Designing a minibinder against a bacterial gamma-glutamylcyclotransferase AIG2-like domain-containing protein

Target sequence: MTAATVYLFSYGTLQDKAVQLANFGRELSGSADAMPGYEQSWVEITDPDVLATSGKTHHPILRPGSENSAPISGTVFQITPEELAAADSYEVSDYKRVSVVLQSGIEAWVYVSA

Starting binder, the first baseline: QLSEEEREAVKLQRRFLKRFKALKAKFKKKNGGKLSEDDEFELKEFFSEMKEAGKDYPEYFPGFILFMYRRFYQ

This is the structural model for those sequences.
């Protein structure tokens, strides 16, 4: 963890150990943080197998908010540039990757809807 | 270091990730990324397969299936 580090912020499923293992082959090291400038809303899950397996009825989406929007809670992870490239390669092309300054002052990458 | 169960679960998840990438690329080429009726059926089959395959790995698939779903419907 002492090599070159980039920061990746997650407000969703990348916070899950199983998802981290699938995407990165390891559990990530992270800390609680928050992202200003966005608003969260909820989208209904309609697929019966996803409903049954996930145990969730809705999932969050983010859209641009204002400076007065409440910060979105999540986790900031320290990853390598190589791992960031790998995350990009797992077909996050329907998301865009943007750089944000988190409430803590950390500059981090986050995937948002394109 | 991953346990044997973790290694097996990750191996299975990665097979689904590979199929996911192929499906997304195919759908993105079709209809400007808008899902047709046939595309939605194919996705339902995909998630059904994930549910069945994941029954042996209850700690690893609930979050993963949601992760995959969110990437199609956002």
């Amino acid at each position: 963890m002492t090599a070159a580090t980039v920061y990746l912020f997650s407000y969703g499923t990348l916070q899950d150990k199983a998802v981290q293992l699938a995407n990165f082959g390891r559990e990530l090291s992270g800390s609680a943080d928050a992202m200003p400038g966005y608003e969260q809303s909820w989208v209904e899950i309609t697929d019966p197998d996803v409903l049954a397996t996930s145990g969730k009825t809705h999932h969050p989406i983010l859209r641009p908010g204002s400076e007065n929007s409440a910060p979105i809670s999540g986790t900031v992870f320290q990853i390598t540039p190589e791992e960031l490239a790998a995350a990009d390669s797992y077909e996050v092309s329907d998301y865009k990757r943007v750089s944000v300054v988190l409430q803590s002052g950390i500059e981090a990458w986050v995937y948002v809807s394109a | 270091q991953l346990s044997e169960e973790e290694r097996e679960a990750v191996k299975l998840q990665r097979r689904f990730l590979k199929r996911f990438k192929a499906l997304k690329a195919k759908f993105k080429k079709k209809n400007g990324g808008k899902l047709s009726e046939d595309d939605e059926f194919e996705l339902k089959e995909f998630f059904s397969e994930m549910k069945e395959a994941g029954k042996d790995y209850p700690e690893y698939f609930p979050g993963f299936i949601l992760f995959m779903y969110r990437r199609f419907y956002q």

All structures and outcomes here are computed predictions, untested by experiment.

Q: Which is predicted to bind more strongly, the binder mutant E6->V or the baseline?

A: The baseline. In the binder's first helix, E6 forms a salt bridge with target K17 and rests against target L21. Valine cannot pair with a charge, which may explain why the mutant has no reliable placement on the target.

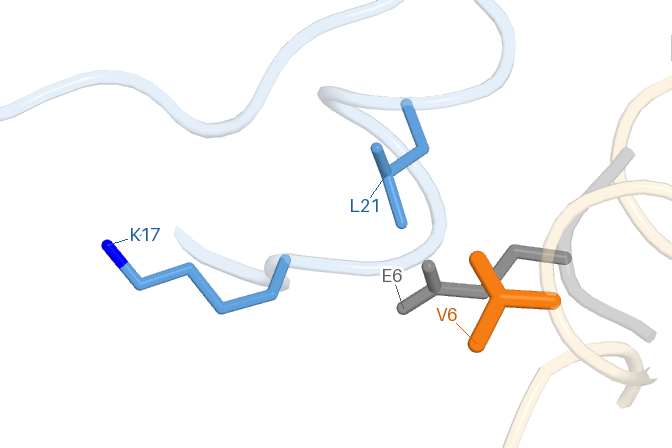
E6->V near target K17 and L21, with the old side chain gray, the new one orange and target residues blue. These views use one predicted model apiece and draw its polar contacts as dashes; the text follows the consensus of the predictions, so the two can differ.

Q: Is K24->E/F67->L predicted to harm or help the complex?

A: Harm it, badly. F67, in helix 3, nestles among target T13, L14, V19 and N23, while K24 in helix 1 grazes target E91. No dependable pose emerges. A smaller hydrophobic group and a clash of negative charges could both contribute.

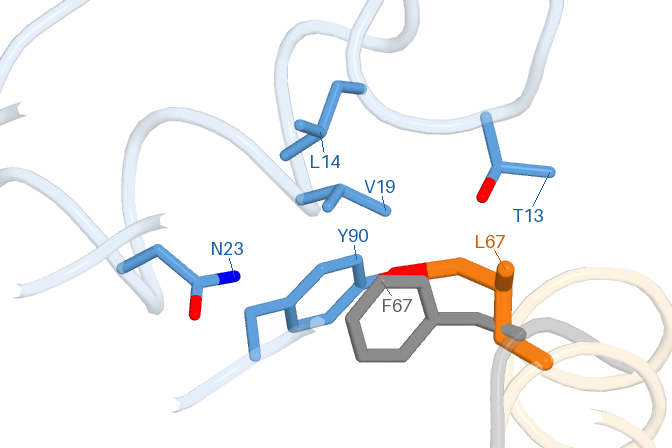
F67->L with target T13, L14, V19, N23 and Y90.

Q: Is predicted binding lost with F67->A?

A: Yes, it declines, and the pose is uncertain. This single mutation removes the ring lying against target L14 and V19, suggesting that the patch needs more hydrophobic bulk than a methyl group offers.

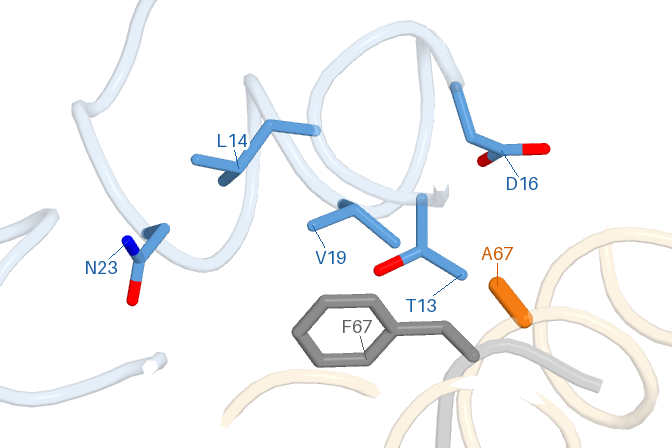
F67->A with target T13, L14, D16, V19 and N23.

Q: Does R14->F/L66->G strengthen predicted binding?

A: No, it gets much weaker, with no trustworthy pose. R14 in helix 1 hydrogen-bonds to the backbone of target A22, which a phenyl ring cannot do. Glycine removes the side chain that L66 sets against target T13 and K56, and may loosen helix 3.

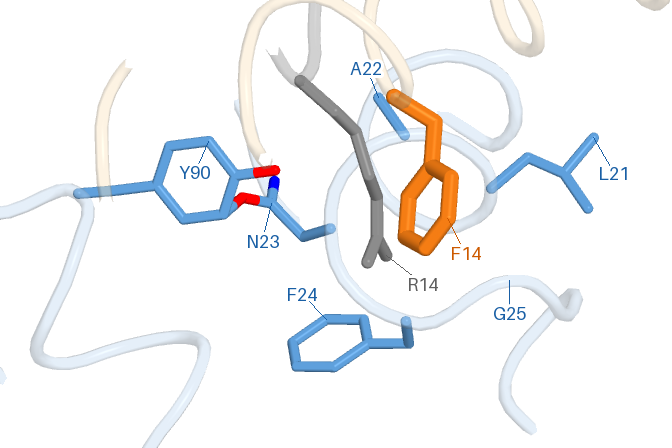
R14->F beside target L21, A22, N23 and F24.

Q: How does F20->Y/I65->V rank against the baseline in predicted binding?

A: They look equivalent, so the baseline stays. Either ring at position 20 in helix 1 only brushes target Y90. In helix 3, the shorter V65 gives up target V50 but keeps T53 and S54, and binder P62 settles against target S54. Such conservative changes seem tolerated here.

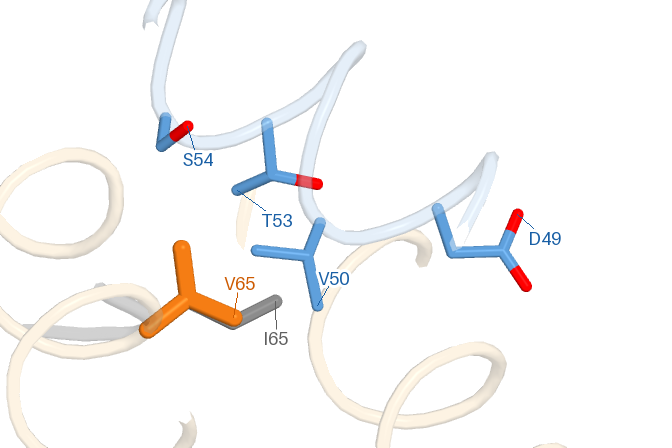
I65->V with target D49, V50, T53 and S54.

Q: Is Y60->T expected to be harmful or helpful?

A: Very harmful. Y60, in helix 3, leans on target A18, and the mutant cannot be placed with confidence. That modest contact hardly explains so large a drop; the ring may also support the binder's own fold.

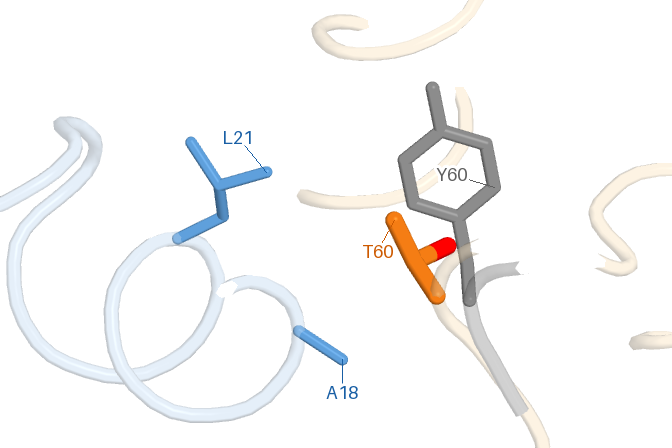
Y60->T near target A18 and L21.

Q: Does V10->Y/Q74->K cost the binder predicted affinity?

A: Yes, a great deal, and the pose is unresolved. V10 in helix 1 meets target L21, where tyrosine may be too bulky. The terminal Q74 touches target I61 and hydrogen-bonds to target Y95, an arrangement lysine may not reproduce. Either mutation could be responsible.

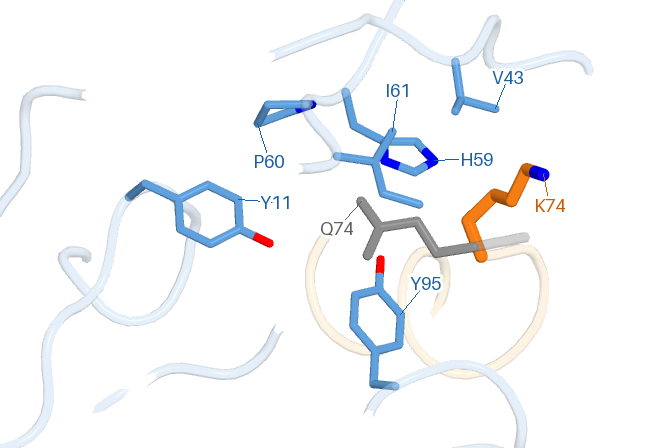
Q74->K with target H59, P60, I61 and Y95.

Q: Does K24->G/Y73->T make the modelled binding stronger?

A: No, far weaker, with no convincing pose. K24 only skims target E91, as Y73 in the binder's tail does target H59, so the contacts explain little. Lost charge attraction or a less stable helix 1 is possible.

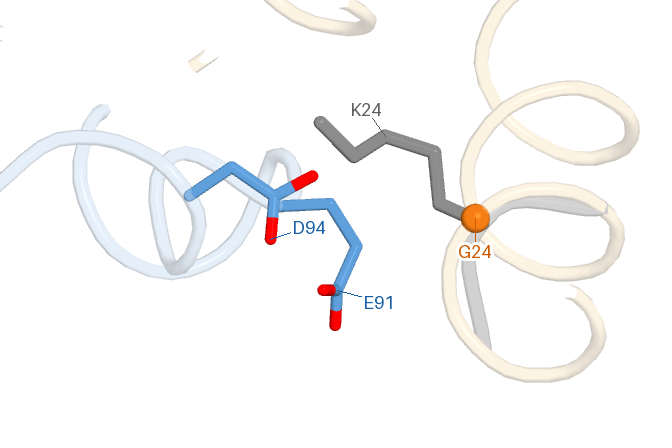
K24->G laid onto the baseline's pose, near target E91 and D94.

Q: Between R14->Q/F61->L and the baseline, which is predicted to bind more tightly?

A: The baseline, by a wide margin; the mutant's position is unclear. The shorter glutamine may miss the backbone of target A22. F61 in helix 3 has little contact with target T53 but could brace the binder. Both R14 mutants fare badly, though neither isolates that position.

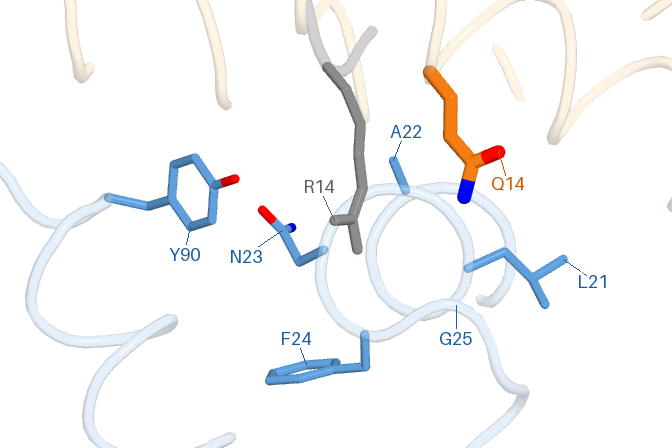
R14->Q beside target L21, A22, N23 and F24.

Q: Does Q13->L/L66->F harm or help the predicted complex?

A: It harms it. Position 13 in helix 1 shifts from target A22 to A18. F66 keeps target T13 and K56 and adds I45, S54 and H59. However, binder F47 leaves target D47 and V50, and binder K51 stops packing against target D49. Losses along helix 2 may outweigh the new contacts.

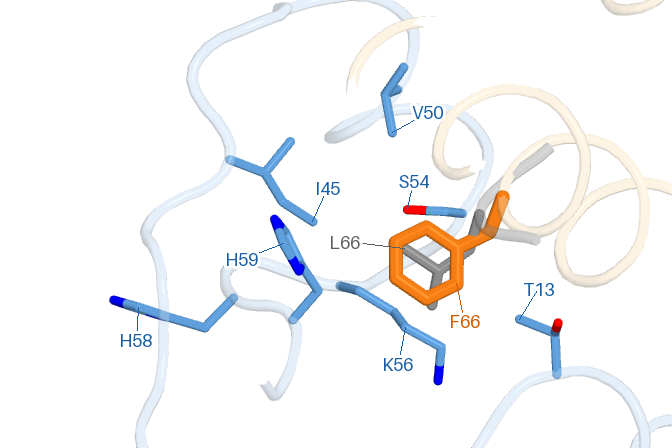
L66->F among target T13, I45, S54, K56 and H59.

Q: Is binding lost in the prediction for P62->A?

A: No, it is gained, and this mutant becomes the baseline. P62 in helix 3 hardly reaches target T53 and S54, whereas alanine sits against S54. Binder L66 gains target I45 and H59, though binder F67 loses target L14. Replacing rigid proline plausibly lets the helix seat better.

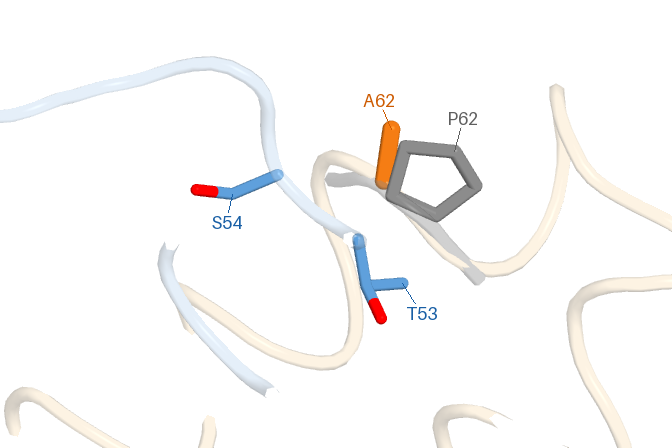
P62->A next to target T53 and S54.

Q: Is F47->A/R71->T expected to strengthen binding?

A: No, it weakens binding sharply and leaves the pose in doubt. F47 in helix 2 covers target D47 and V50, and R71 in helix 3 now forms a salt bridge with target E91. The mutant lacks both the ring and the charge, and their costs cannot be separated.

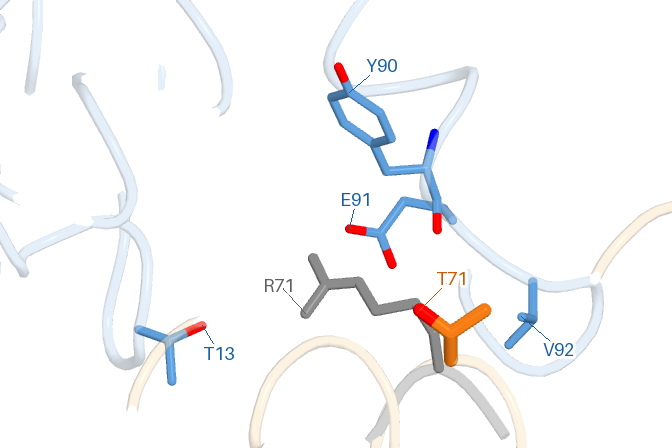
R71->T laid onto the baseline's pose, near target T13, Y90, E91 and V92.

Q: Which has the stronger predicted binding, K51->R/G63->S or the baseline?

A: The mutant, so both mutations are carried forward. In helix 2, R51 keeps the salt bridge with target D49 and also reaches target A52. In helix 3, S63 rests on target D16, which glycine scarcely approached. Binder K24 also closes on target E91. Either mutation may supply the gain.

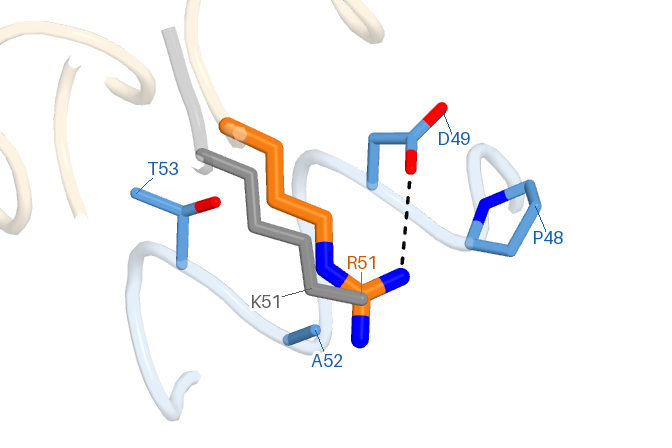
K51->R with target P48, D49, A52 and T53.

Q: Is R51->E harmful or helpful in the modelled complex?

A: Severely harmful, and no firm pose remains. Glutamate puts a negative charge where arginine paired with target D49. Since lysine also makes that salt bridge, positive charge is probably what this site needs.

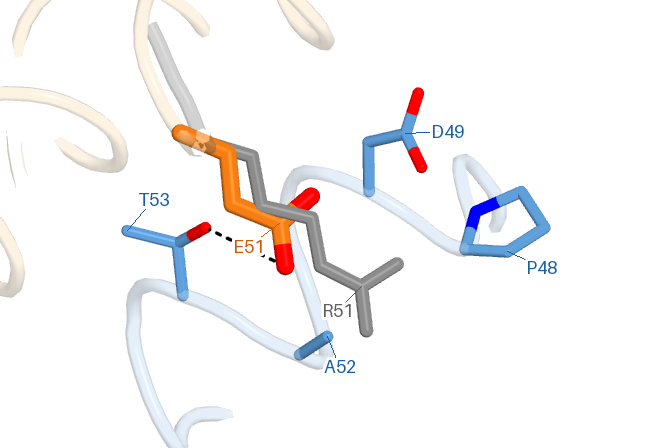
R51->E with target P48, D49, A52 and T53.

Q: Does predicted binding suffer with Y60->K/L66->S?

A: Yes, it falls steeply, and the placement is unreliable. The ring against target A18 is gone, and a small polar serine replaces the leucine touching target T13, I45 and K56. Given the earlier threonine result, losing Y60 might be enough by itself.

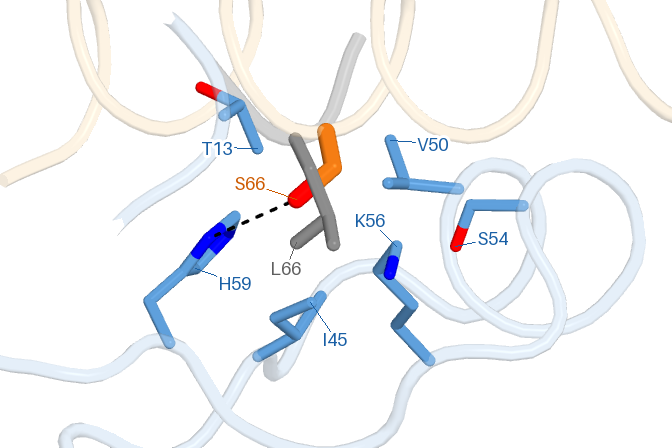
L66->S among target T13, I45, K56 and H59.

Q: Does L2->P/F64->Y tighten the predicted binding?

A: No, it gets weaker. Near the binder's N-terminus, proline drops the contact that L2 had with target L21. In helix 3, Y64 keeps target A22 and adds V19, and binder S63 hydrogen-bonds to target D16. Yet binder R14 loses its bond to the target A22 backbone, so the losses apparently dominate.

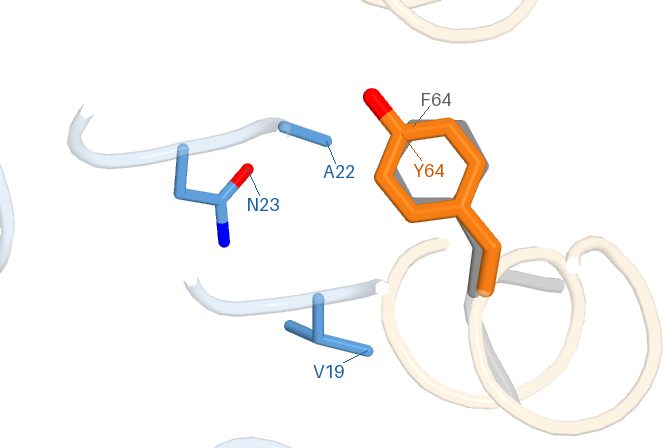
F64->Y with target V19, A22 and N23.

Q: Set Q13->M/R70->E against the baseline: which is predicted to bind better?

A: The mutant, which becomes the new baseline. Flexible, nonpolar M13 spans target A18 and A22, where glutamine met only A22. In helix 3, E70 stays against target H59 and trades arginine's hydrogen bonds with target Y11 and Y95 for one with T13. Neither mutation can take sole credit.

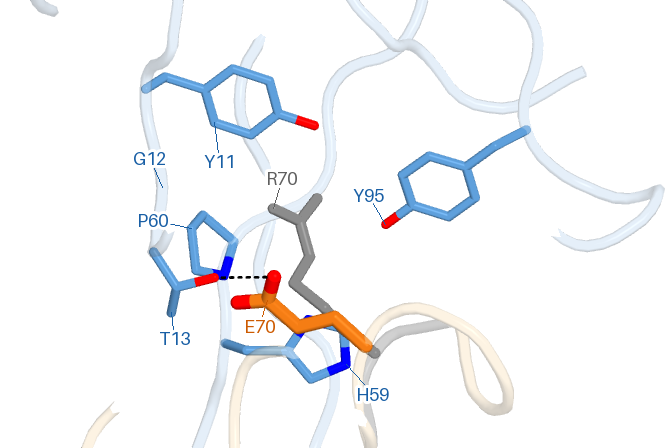
R70->E with target Y11, T13, H59 and Y95.

Q: Is F47->R/E70->A predicted to hurt or help?

A: It hurts. R47 keeps target D47 and V50 and adds a salt bridge with D47, but A70 cannot hydrogen-bond to target T13. Binder Y69 and Y73 also lose hydrogen bonds to target T46 and H59, respectively. The new charge pair seems insufficient to compensate.

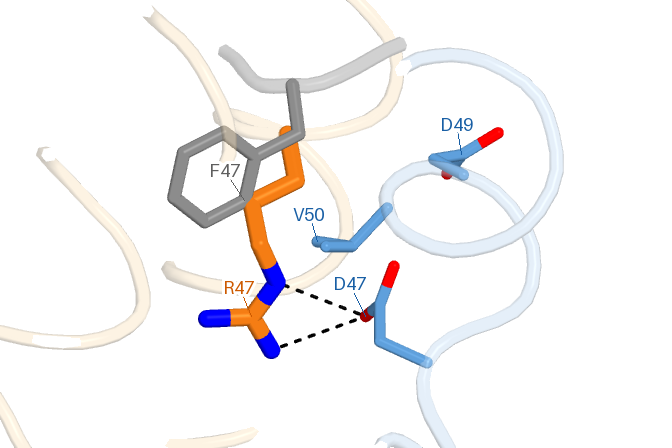
F47->R with target D47, D49 and V50.

Q: Is any predicted binding lost with S48->K?

A: No, it is roughly preserved, and the baseline stays. S48 in helix 2 lies just within reach of target D49. Lysine rests against it without forming a salt bridge, perhaps because binder R51 already serves that charge.

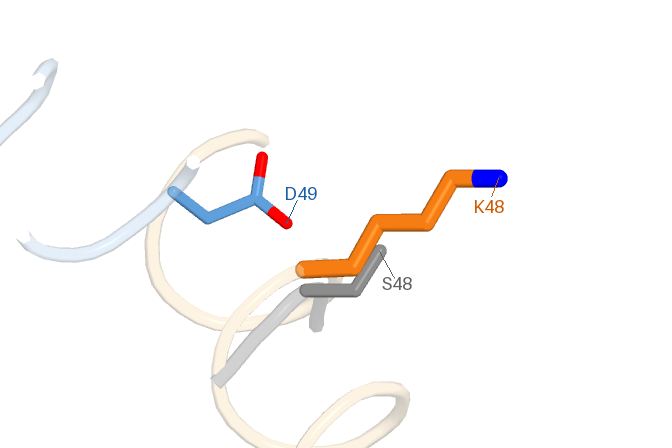
S48->K beside target D49.

The best design carries Q13->M/K51->R/P62->A/G63->S/R70->E. It has a confidently modelled interface and is predicted to bind far better than the start.

Final sequence: QLSEEEREAVKLMRRFLKRFKALKAKFKKKNGGKLSEDDEFELKEFFSEMREAGKDYPEYFASFILFMYERFYQ

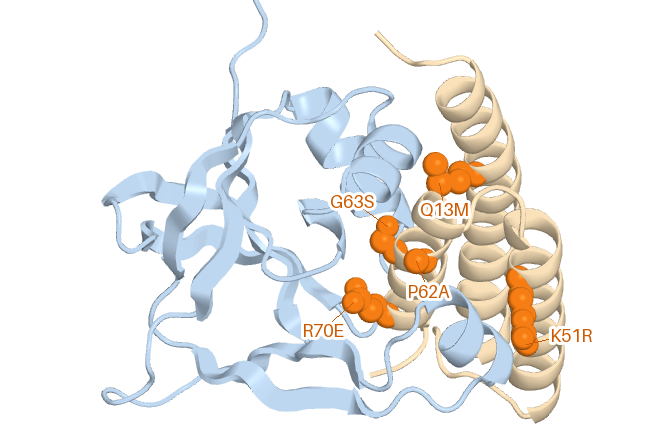
The final complex, with the target pale blue, the binder pale orange and the side chains changed from the start as orange spheres.

The predictions favor a binder anchored by helix 3, with aromatic F67 against target L14 and V19, aromatic Y60 by target A18, and alanine rather than proline at 62. Around these they favor positive charge at binder position 51 for target D49 and glutamate at position 6 for target K17. Single mutations support each of these choices.

Paired mutations give softer support for binder M13 over target A18 and A22, R14 at the target A22 backbone, a small serine at 63, leucine at 66, E70 bonded to target T13, and K24 and R71 near target E91. Binder Y69 spans target I45, D47, V50 and H59 but is never varied, and positions 20, 48 and 65 tolerate the changes tried.

The predictions argue against shrinking the anchoring rings, placing an acid opposite target D49, or adding a local contact at the expense of packing and hydrogen bonds elsewhere.